The starting design is a 64-residue helical minibinder aimed at a PAS domain-containing protein from the Bacteroidota/Chlorobiota group.

Target: MTTPTPSVSIPDFGSASKSESPHVPVLTLDREGTIQDSNEPARRALEYSSEDSIDPCFFSHVHGRNLQRVMRDLAHMVSHRKQRARWLLRLRTGNGRWRWYRAVARNHLDHSSATIQVHLRPL

Starting design: NEALIRLFFAPVRFFKKNPSLFPIFERFHEDIVSELSKEGGDESKKLISILKSIYRSFYSYLFQ

Co-folded model of the target and the binder:
Amino acid sequence: MTTPTPSVSIPDFGSASKSESPHVPVLTLDREGTIQDSNEPARRALEYSSEDSIDPCFFSHVHGRNLQRVMRDLAHMVSHRKQRARWLLRLRTGNGRWRWYRAVARNHLDHSSATIQVHLRPL
Amino acid sequence: NEALIRLFFAPVRFFKKNPSLFPIFERFHEDIVSELSKEGGDESKKLISILKSIYRSFYSYLFQ
């Protein structure tokens, strides 16, 4: 049984199914790399206050040294050649500085949500 | 393959604001075109033609 989507905000720590865990930082992207949603743990992990807007272009947050790999892996996901990518990324935070994250992107483009779910863990 | 085409257009504004990073887009474009060329087939050839056209238009937009 899957837990509700992040918009429901139900606390849950189960096995790592999808994006149902409210404690895991998650960004939800569309097929163009636009951030459609971010849960509260993701906002905290990226150092945004509740008043701040997050630039919806995922690429704008990614350090240039990581950007080619991210773009290539997303291209493989949207062309149905990749189901998951693991990244070690520097992301620009809401405080304007670069921080390292371990990221796992999961391809849900064939699901009803038609998204790419990016789980983040600050290092 | 419309999703891939849209992904190529999605970063246009980012690279317009960050033209010094354009070599990253060039490498990305080259990687994808190379992989499509290895697979062959009519769909891959059509897609390569579209992506090359996007690259030329984007280059012109950024540097003219």

The binder's first two helices form the interface. Its L4, L7, P11, F15, F28 and I32 cover a largely nonpolar target patch comprising M71, L74, A75 and V78. Around this, binder R6 pairs with target E32, while binder D31, E35 and E39 reach target Q68, R72, H76 and R81.

All structures and binding outcomes here are computed, and none has been tested experimentally. Each design modifies the running best, and its edits carry forward only if it takes that place.

## R27L and K38R

In the binder's second helix, R27 rests against target Q68, while K38 has no steady contact. Is a design with R27L and K38R expected to gain, keep or lose binding?

It is predicted to gain greatly, and becomes the running best. L27 still touches Q68 and R38 has no lasting partner, so the contacts explain little, and neither edit can take sole credit.

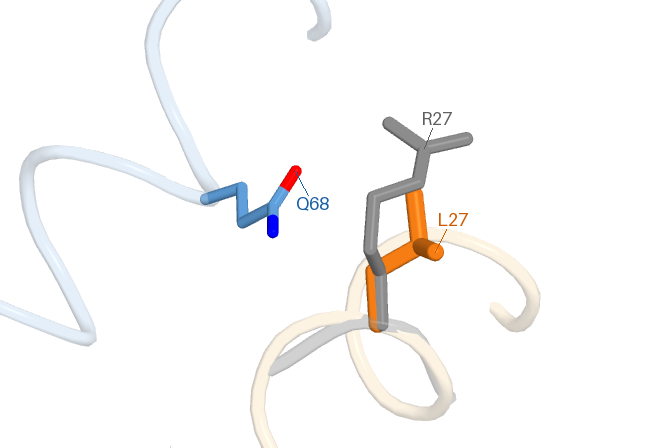
Binder edit R27L beside target Q68, with the old side chain gray, the new one orange and target residues blue. These views use one predicted model apiece and draw its polar contacts as dashes; the text goes by what most predictions agree on, which may be fewer bonds.

## A3Q and L21M

Binder A3, in the first helix, touches target V78; L21, in the second, has no regular partner. Is the design with A3Q and L21M predicted to be the better binder?

No, it is predicted to be far worse, with no reliable placement on the target. Glutamine may be too large and polar beside V78, though L21M could also contribute.

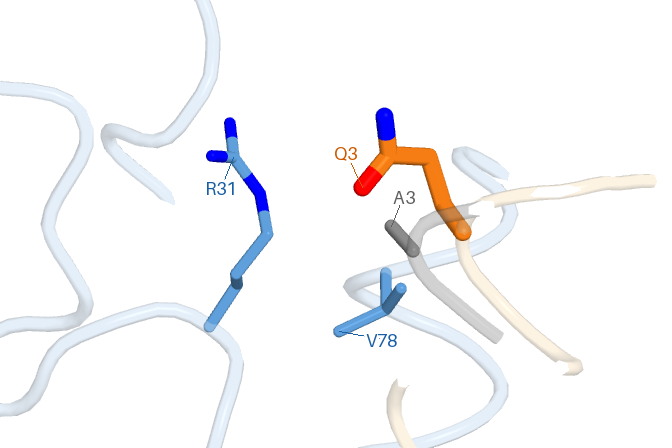
Binder edit A3Q with target R31 and V78.

## I24T and E39D

In the second helix, binder I24 lies against target G64, L67 and Q68, and binder E39 forms a salt bridge with target R81. What would you anticipate from I24T with E39D?

The prediction is a steep decline, leaving the binding position uncertain. Threonine offers less nonpolar surface and aspartate has a shorter reach, so either could weaken its contact.

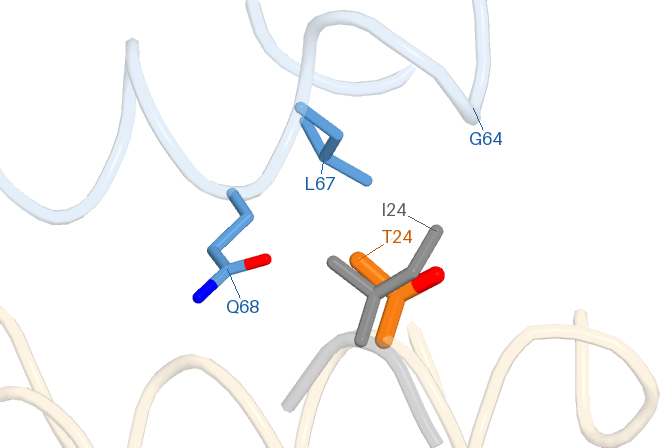
Binder edit I24T with target G64, L67 and Q68.

## L4Y, L7R and I32Y

Binder L4, L7 and I32 all touch target A75. L4 also meets target V78, and L7 meets target E32 and L74. True or false: with L4Y, L7R and I32Y, predicted binding falls below the running best?

True, and by a wide margin; no dependable complex emerges. Two bulky rings and a charge probably suit this close, nonpolar patch poorly.

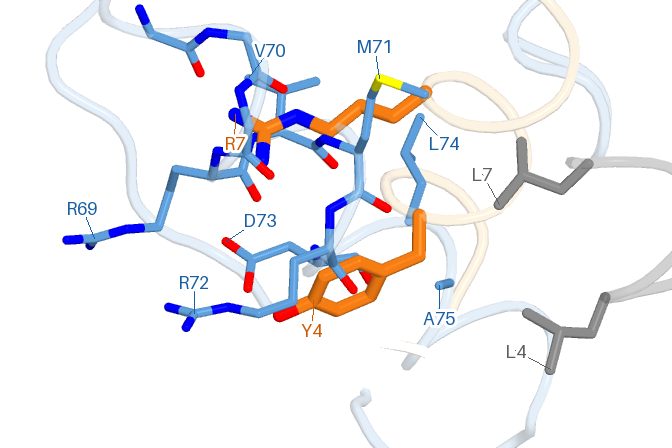
Binder edits L7R and L4Y, overlaid on the earlier design's pose, with target residues including M71, L74 and A75.

## F14H

Binder F14, in the first helix, sits against target C57, F59, S60 and L67. What is the verdict on F14H?

It is strongly unfavourable for predicted binding, and the binder has no clear placement. In this setting, the smaller, more polar histidine probably cannot replace the nonpolar contact that phenylalanine supplies.

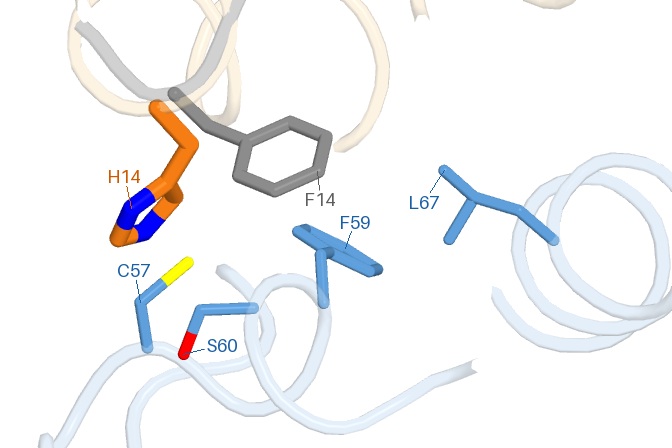
Binder edit F14H, overlaid on the earlier design's pose, with target C57, F59, S60 and L67.

## F14W and F28L

F14W enlarges that same ring, while F28L removes a second-helix ring that covers target M71, R72 and A75. Is this pair of binder edits favourable or unfavourable?

It is very unfavourable in the prediction, which settles on no convincing arrangement. Tryptophan may crowd its site, or leucine may cover too little of the target helix.

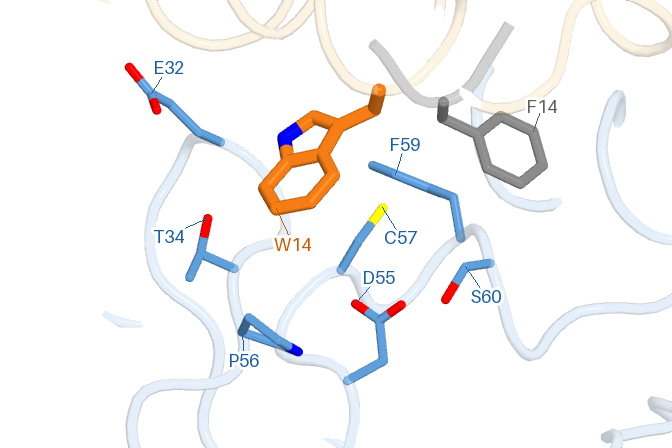
Binder edit F14W with target residues including C57, F59 and S60.

## E30N and K52R

Neither binder E30, in the second helix, nor K52, in the third, steadily touches the target. Should E30N with K52R gain, keep or lose binding?

The design is expected to lose binding. The new residues also lack steady contacts, so the interface offers no explanation. Asparagine favours helices less than glutamate does, which might matter.

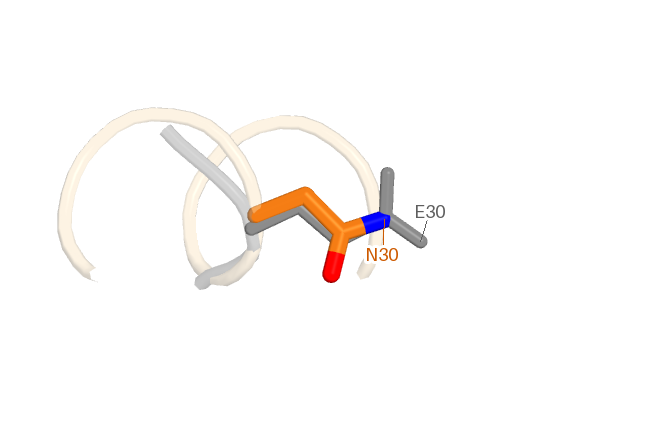
Binder edit E30N, with no target residue near enough to draw.

## L4M and I24Y

Binder L4 touches target A75 and V78, while binder I24 meets target G64, L67 and Q68. Do L4M and I24Y make a better predicted binder?

No, they make a much poorer one, whose position is unresolved. Tyrosine may be too large where the helix approaches G64, but the effect of methionine cannot be separated out.

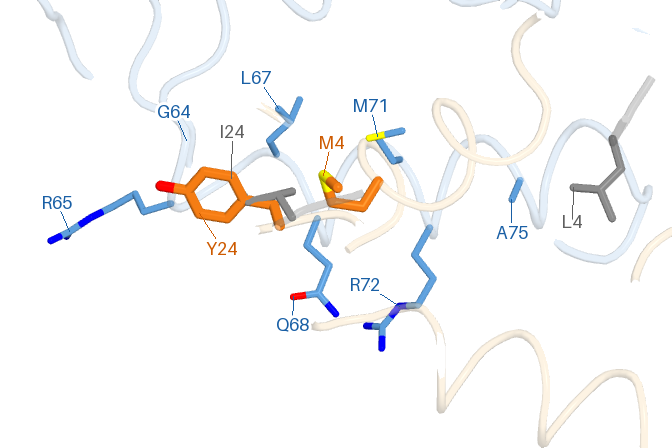
Binder edits I24Y and L4M, overlaid on the earlier design's pose, with target residues including G64, L67, Q68 and A75.

## L4H, F28I and E35Q

Binder L4 and F28 share target A75, with F28 also covering M71 and R72. Binder E35 hydrogen-bonds to target H76. What would you expect from L4H, F28I and E35Q?

Predicted binding drops sharply, and no trustworthy complex forms. The design adds polarity beside the nonpolar patch, removes a broad ring and neutralises an acid, any of which could be costly.

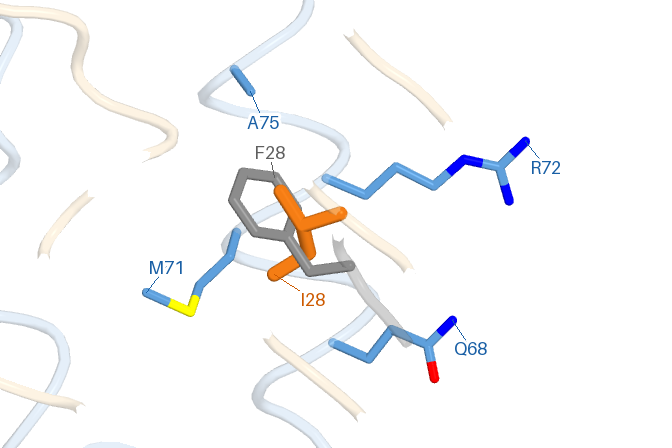
Binder edit F28I with target Q68, M71, R72 and A75.

## F14W and D31W

Binder F14 contacts target C57, F59, S60 and L67. Binder D31 hydrogen-bonds to target Q68 and forms a salt bridge with R72. True or false: F14W with D31W weakens predicted binding?

True, severely, and the docking becomes unreliable. Tryptophan cannot make the salt bridge. F14W has now appeared in two much poorer designs, but neither isolates it.

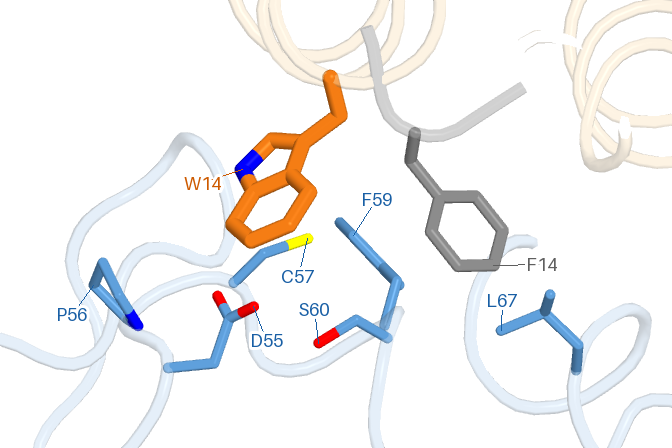
Binder edit F14W with target residues including C57, F59, S60 and L67.

## L4W, L21E and F28V

Binder L4 meets target A75 and V78, F28 meets target M71, R72 and A75, and L21 has no steady partner. How do L4W, L21E and F28V fare?

They fare badly, with far weaker predicted binding and no settled pose. Valine probably leaves a gap over M71, while tryptophan could crowd V78 and glutamate could disturb the binder's own fold.

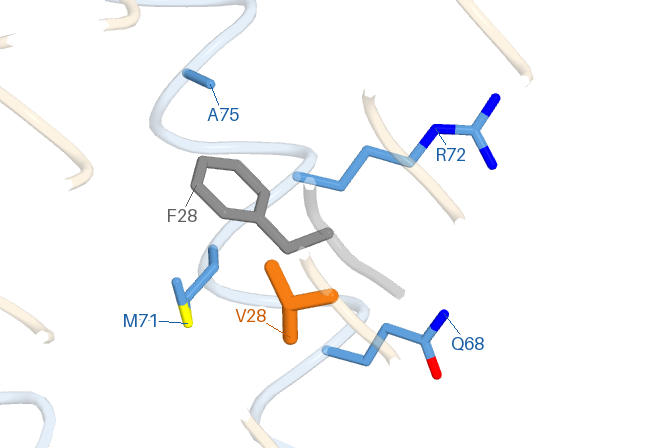
Binder edit F28V with target Q68, M71, R72 and A75.

## L7V and I32A

Binder L7 touches target E32, L74 and A75, and binder I32 also touches A75. Are L7V and I32A favourable or unfavourable together?

They are predicted to be highly unfavourable, leaving the binder without a credible position. Both remain nonpolar but are smaller, which suggests that filling space matters as well as matching chemistry.

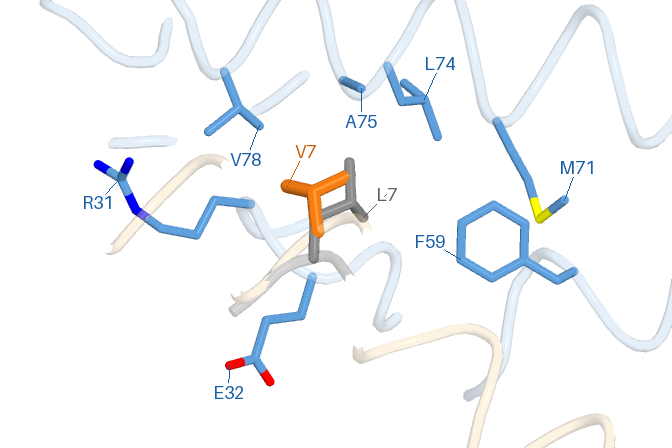
Binder edit L7V with target residues including E32, L74, A75 and V78.

## P11I, F14H and D31E

Binder P11 touches target F59 and M71, near F14 on target C57, F59, S60 and L67. Binder D31 engages target Q68 and R72. Will P11I, F14H and D31E gain, keep or lose binding?

The design is predicted to gain a great deal, and all three edits enter the running best. I11 and E31 retain their predecessors' partners, and H14 keeps all but L67. Binder R13 gains a salt bridge with target E32, while the binder's I24, L27 and I32 loosen from target L67, Q68 and A75, respectively.

Replacing proline may steady the first helix and add nonpolar bulk, and glutamate may reach its partners more comfortably. Since F14H alone fares poorly, one or both companions apparently compensate for it or change its fit.

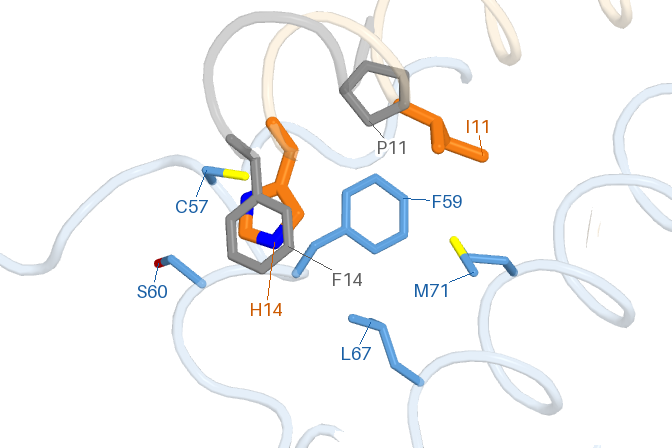
Binder edits F14H and P11I with target C57, F59, S60, L67 and M71.

## L27R

Binder L27 now only grazes target Q68. Does L27R, restoring the starting residue, give a better predicted binder?

Yes, the modelled binding is clearly better, and this becomes the running best. R27 hydrogen-bonds to Q68, which leucine's side chain cannot do. The starting arginine lacked that bond, so its benefit probably depends on the intervening edits.

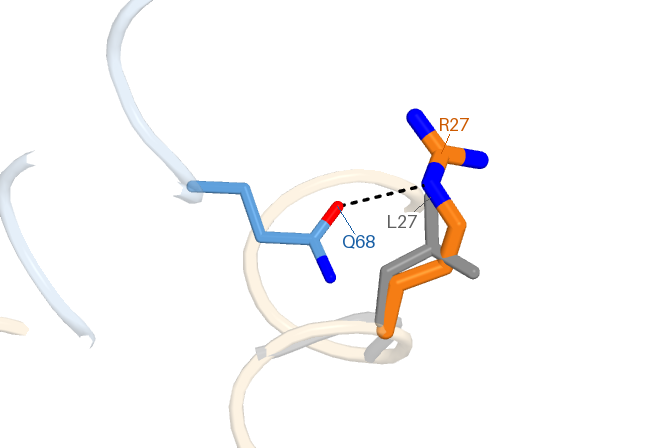
Binder edit L27R with target Q68.

## L4I

Binder L4 lies against target A75 and V78. What do you anticipate from L4I?

Predicted binding is essentially unchanged, so the running best keeps leucine. I4 holds on to V78 but loses A75, suggesting that a similarly sized nonpolar residue is enough here.

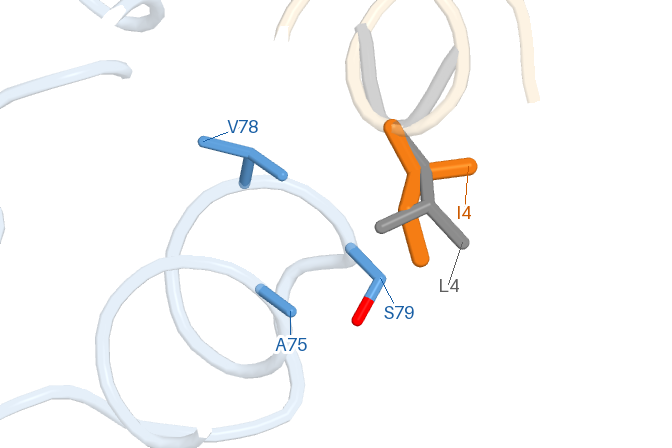
Binder edit L4I with target A75, V78 and S79.

## E31P and E35K

Binder E31 engages target Q68 and R72, while binder E35 hydrogen-bonds to target H76 and pairs with R81. True or false: E31P with E35K lowers predicted binding?

True, drastically, and the model cannot place the binder with confidence. Proline removes an acid and may kink the helix, while lysine would bring a positive charge towards R81.

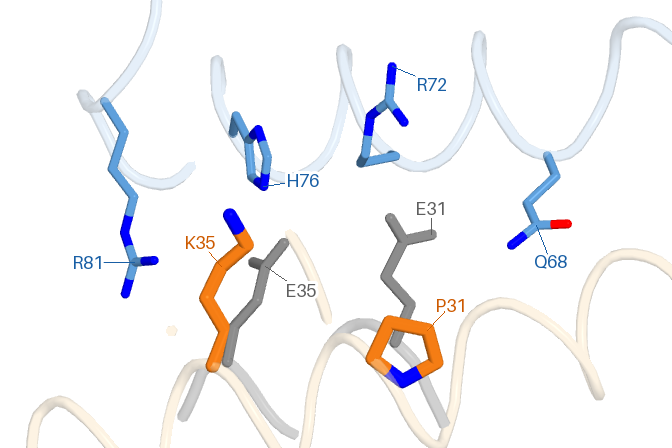
Binder edits E35K and E31P, overlaid on the earlier design's pose, with target Q68, R72, H76 and R81.

## F9L

Binder F9 belongs to the first helix but has no steady target contact. What is the verdict on F9L?

It is neutral, with predicted binding about the same, and is not carried forward. L9 also stays out of the interface, which probably explains the tolerance.

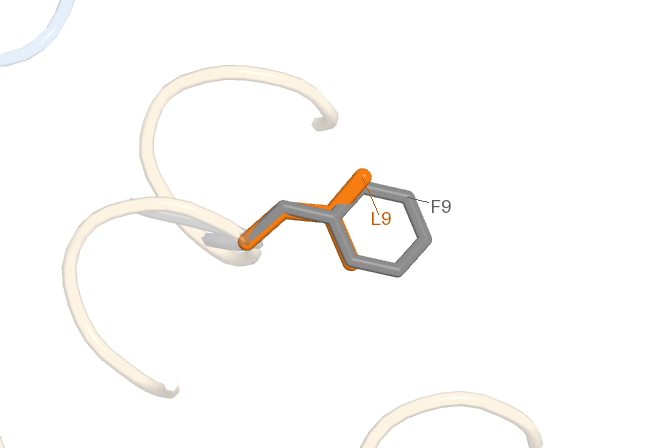
Binder edit F9L, with no target residue within drawing range.

## L4I, F28R and E35N

Binder L4 contacts target A75 and V78, F28 covers target M71, R72 and A75, and E35 engages target H76 and R81. Is combining L4I, F28R and E35N favourable or unfavourable?

It is markedly unfavourable for predicted binding, with no well-defined complex. L4I is tolerated alone, so suspicion falls on the other two. Arginine would put a positive charge beside target R72, and asparagine cannot form the salt bridge to R81.

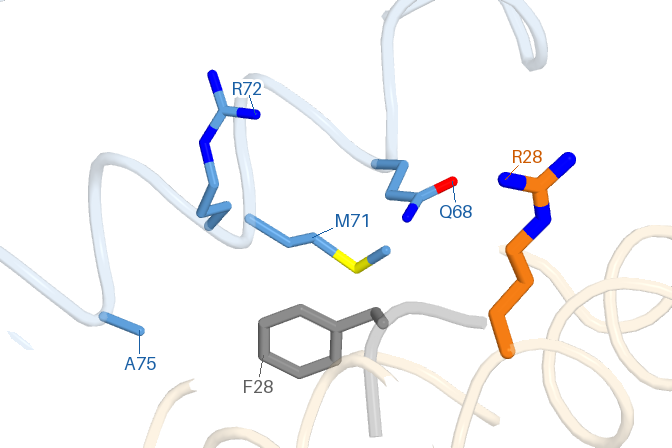
Binder edit F28R, overlaid on the earlier design's pose, with target Q68, M71, R72 and A75.

## What the target wants

The best design overall is the one produced by L27R. It differs from the start by P11I, F14H, D31E and K38R, and has a confidently modelled interface with far better predicted binding.

Final design: NEALIRLFFAIVRHFKKNPSLFPIFERFHEEIVSELSREGGDESKKLISILKSIYRSFYSYLFQ

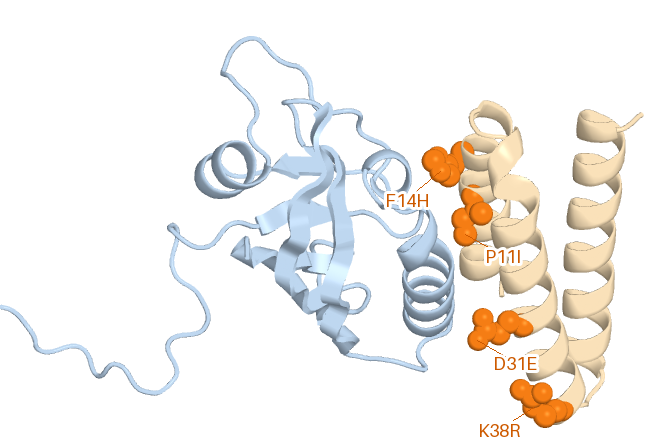
The final complex, with the target pale blue, the binder pale orange and side chains that differ from the start as orange spheres.

The predictions favour a closely fitted nonpolar centre. Binder L7, I11, F15 and F28 together cover target F59, L67, M71, L74 and A75. Binder A3 and either leucine or isoleucine at position 4 meet target V78, and binder I24 fits beside target G64. Every design replacing L7, I24 or F28 fares much worse, though always with other edits present. Histidine at binder position 14 is supported only alongside I11 and E31.

Around that centre, the predictions favour complementary polar groups: acids at binder positions 31, 35 and 39 facing target R72, H76 and R81, arginines at 6 and 13 facing target E32, and, in the final setting, arginine at 27 bonding to target Q68. They argue against shrinking or charging the central residues, crowding the interface with larger rings, removing the acids, or placing proline within the contacting helices.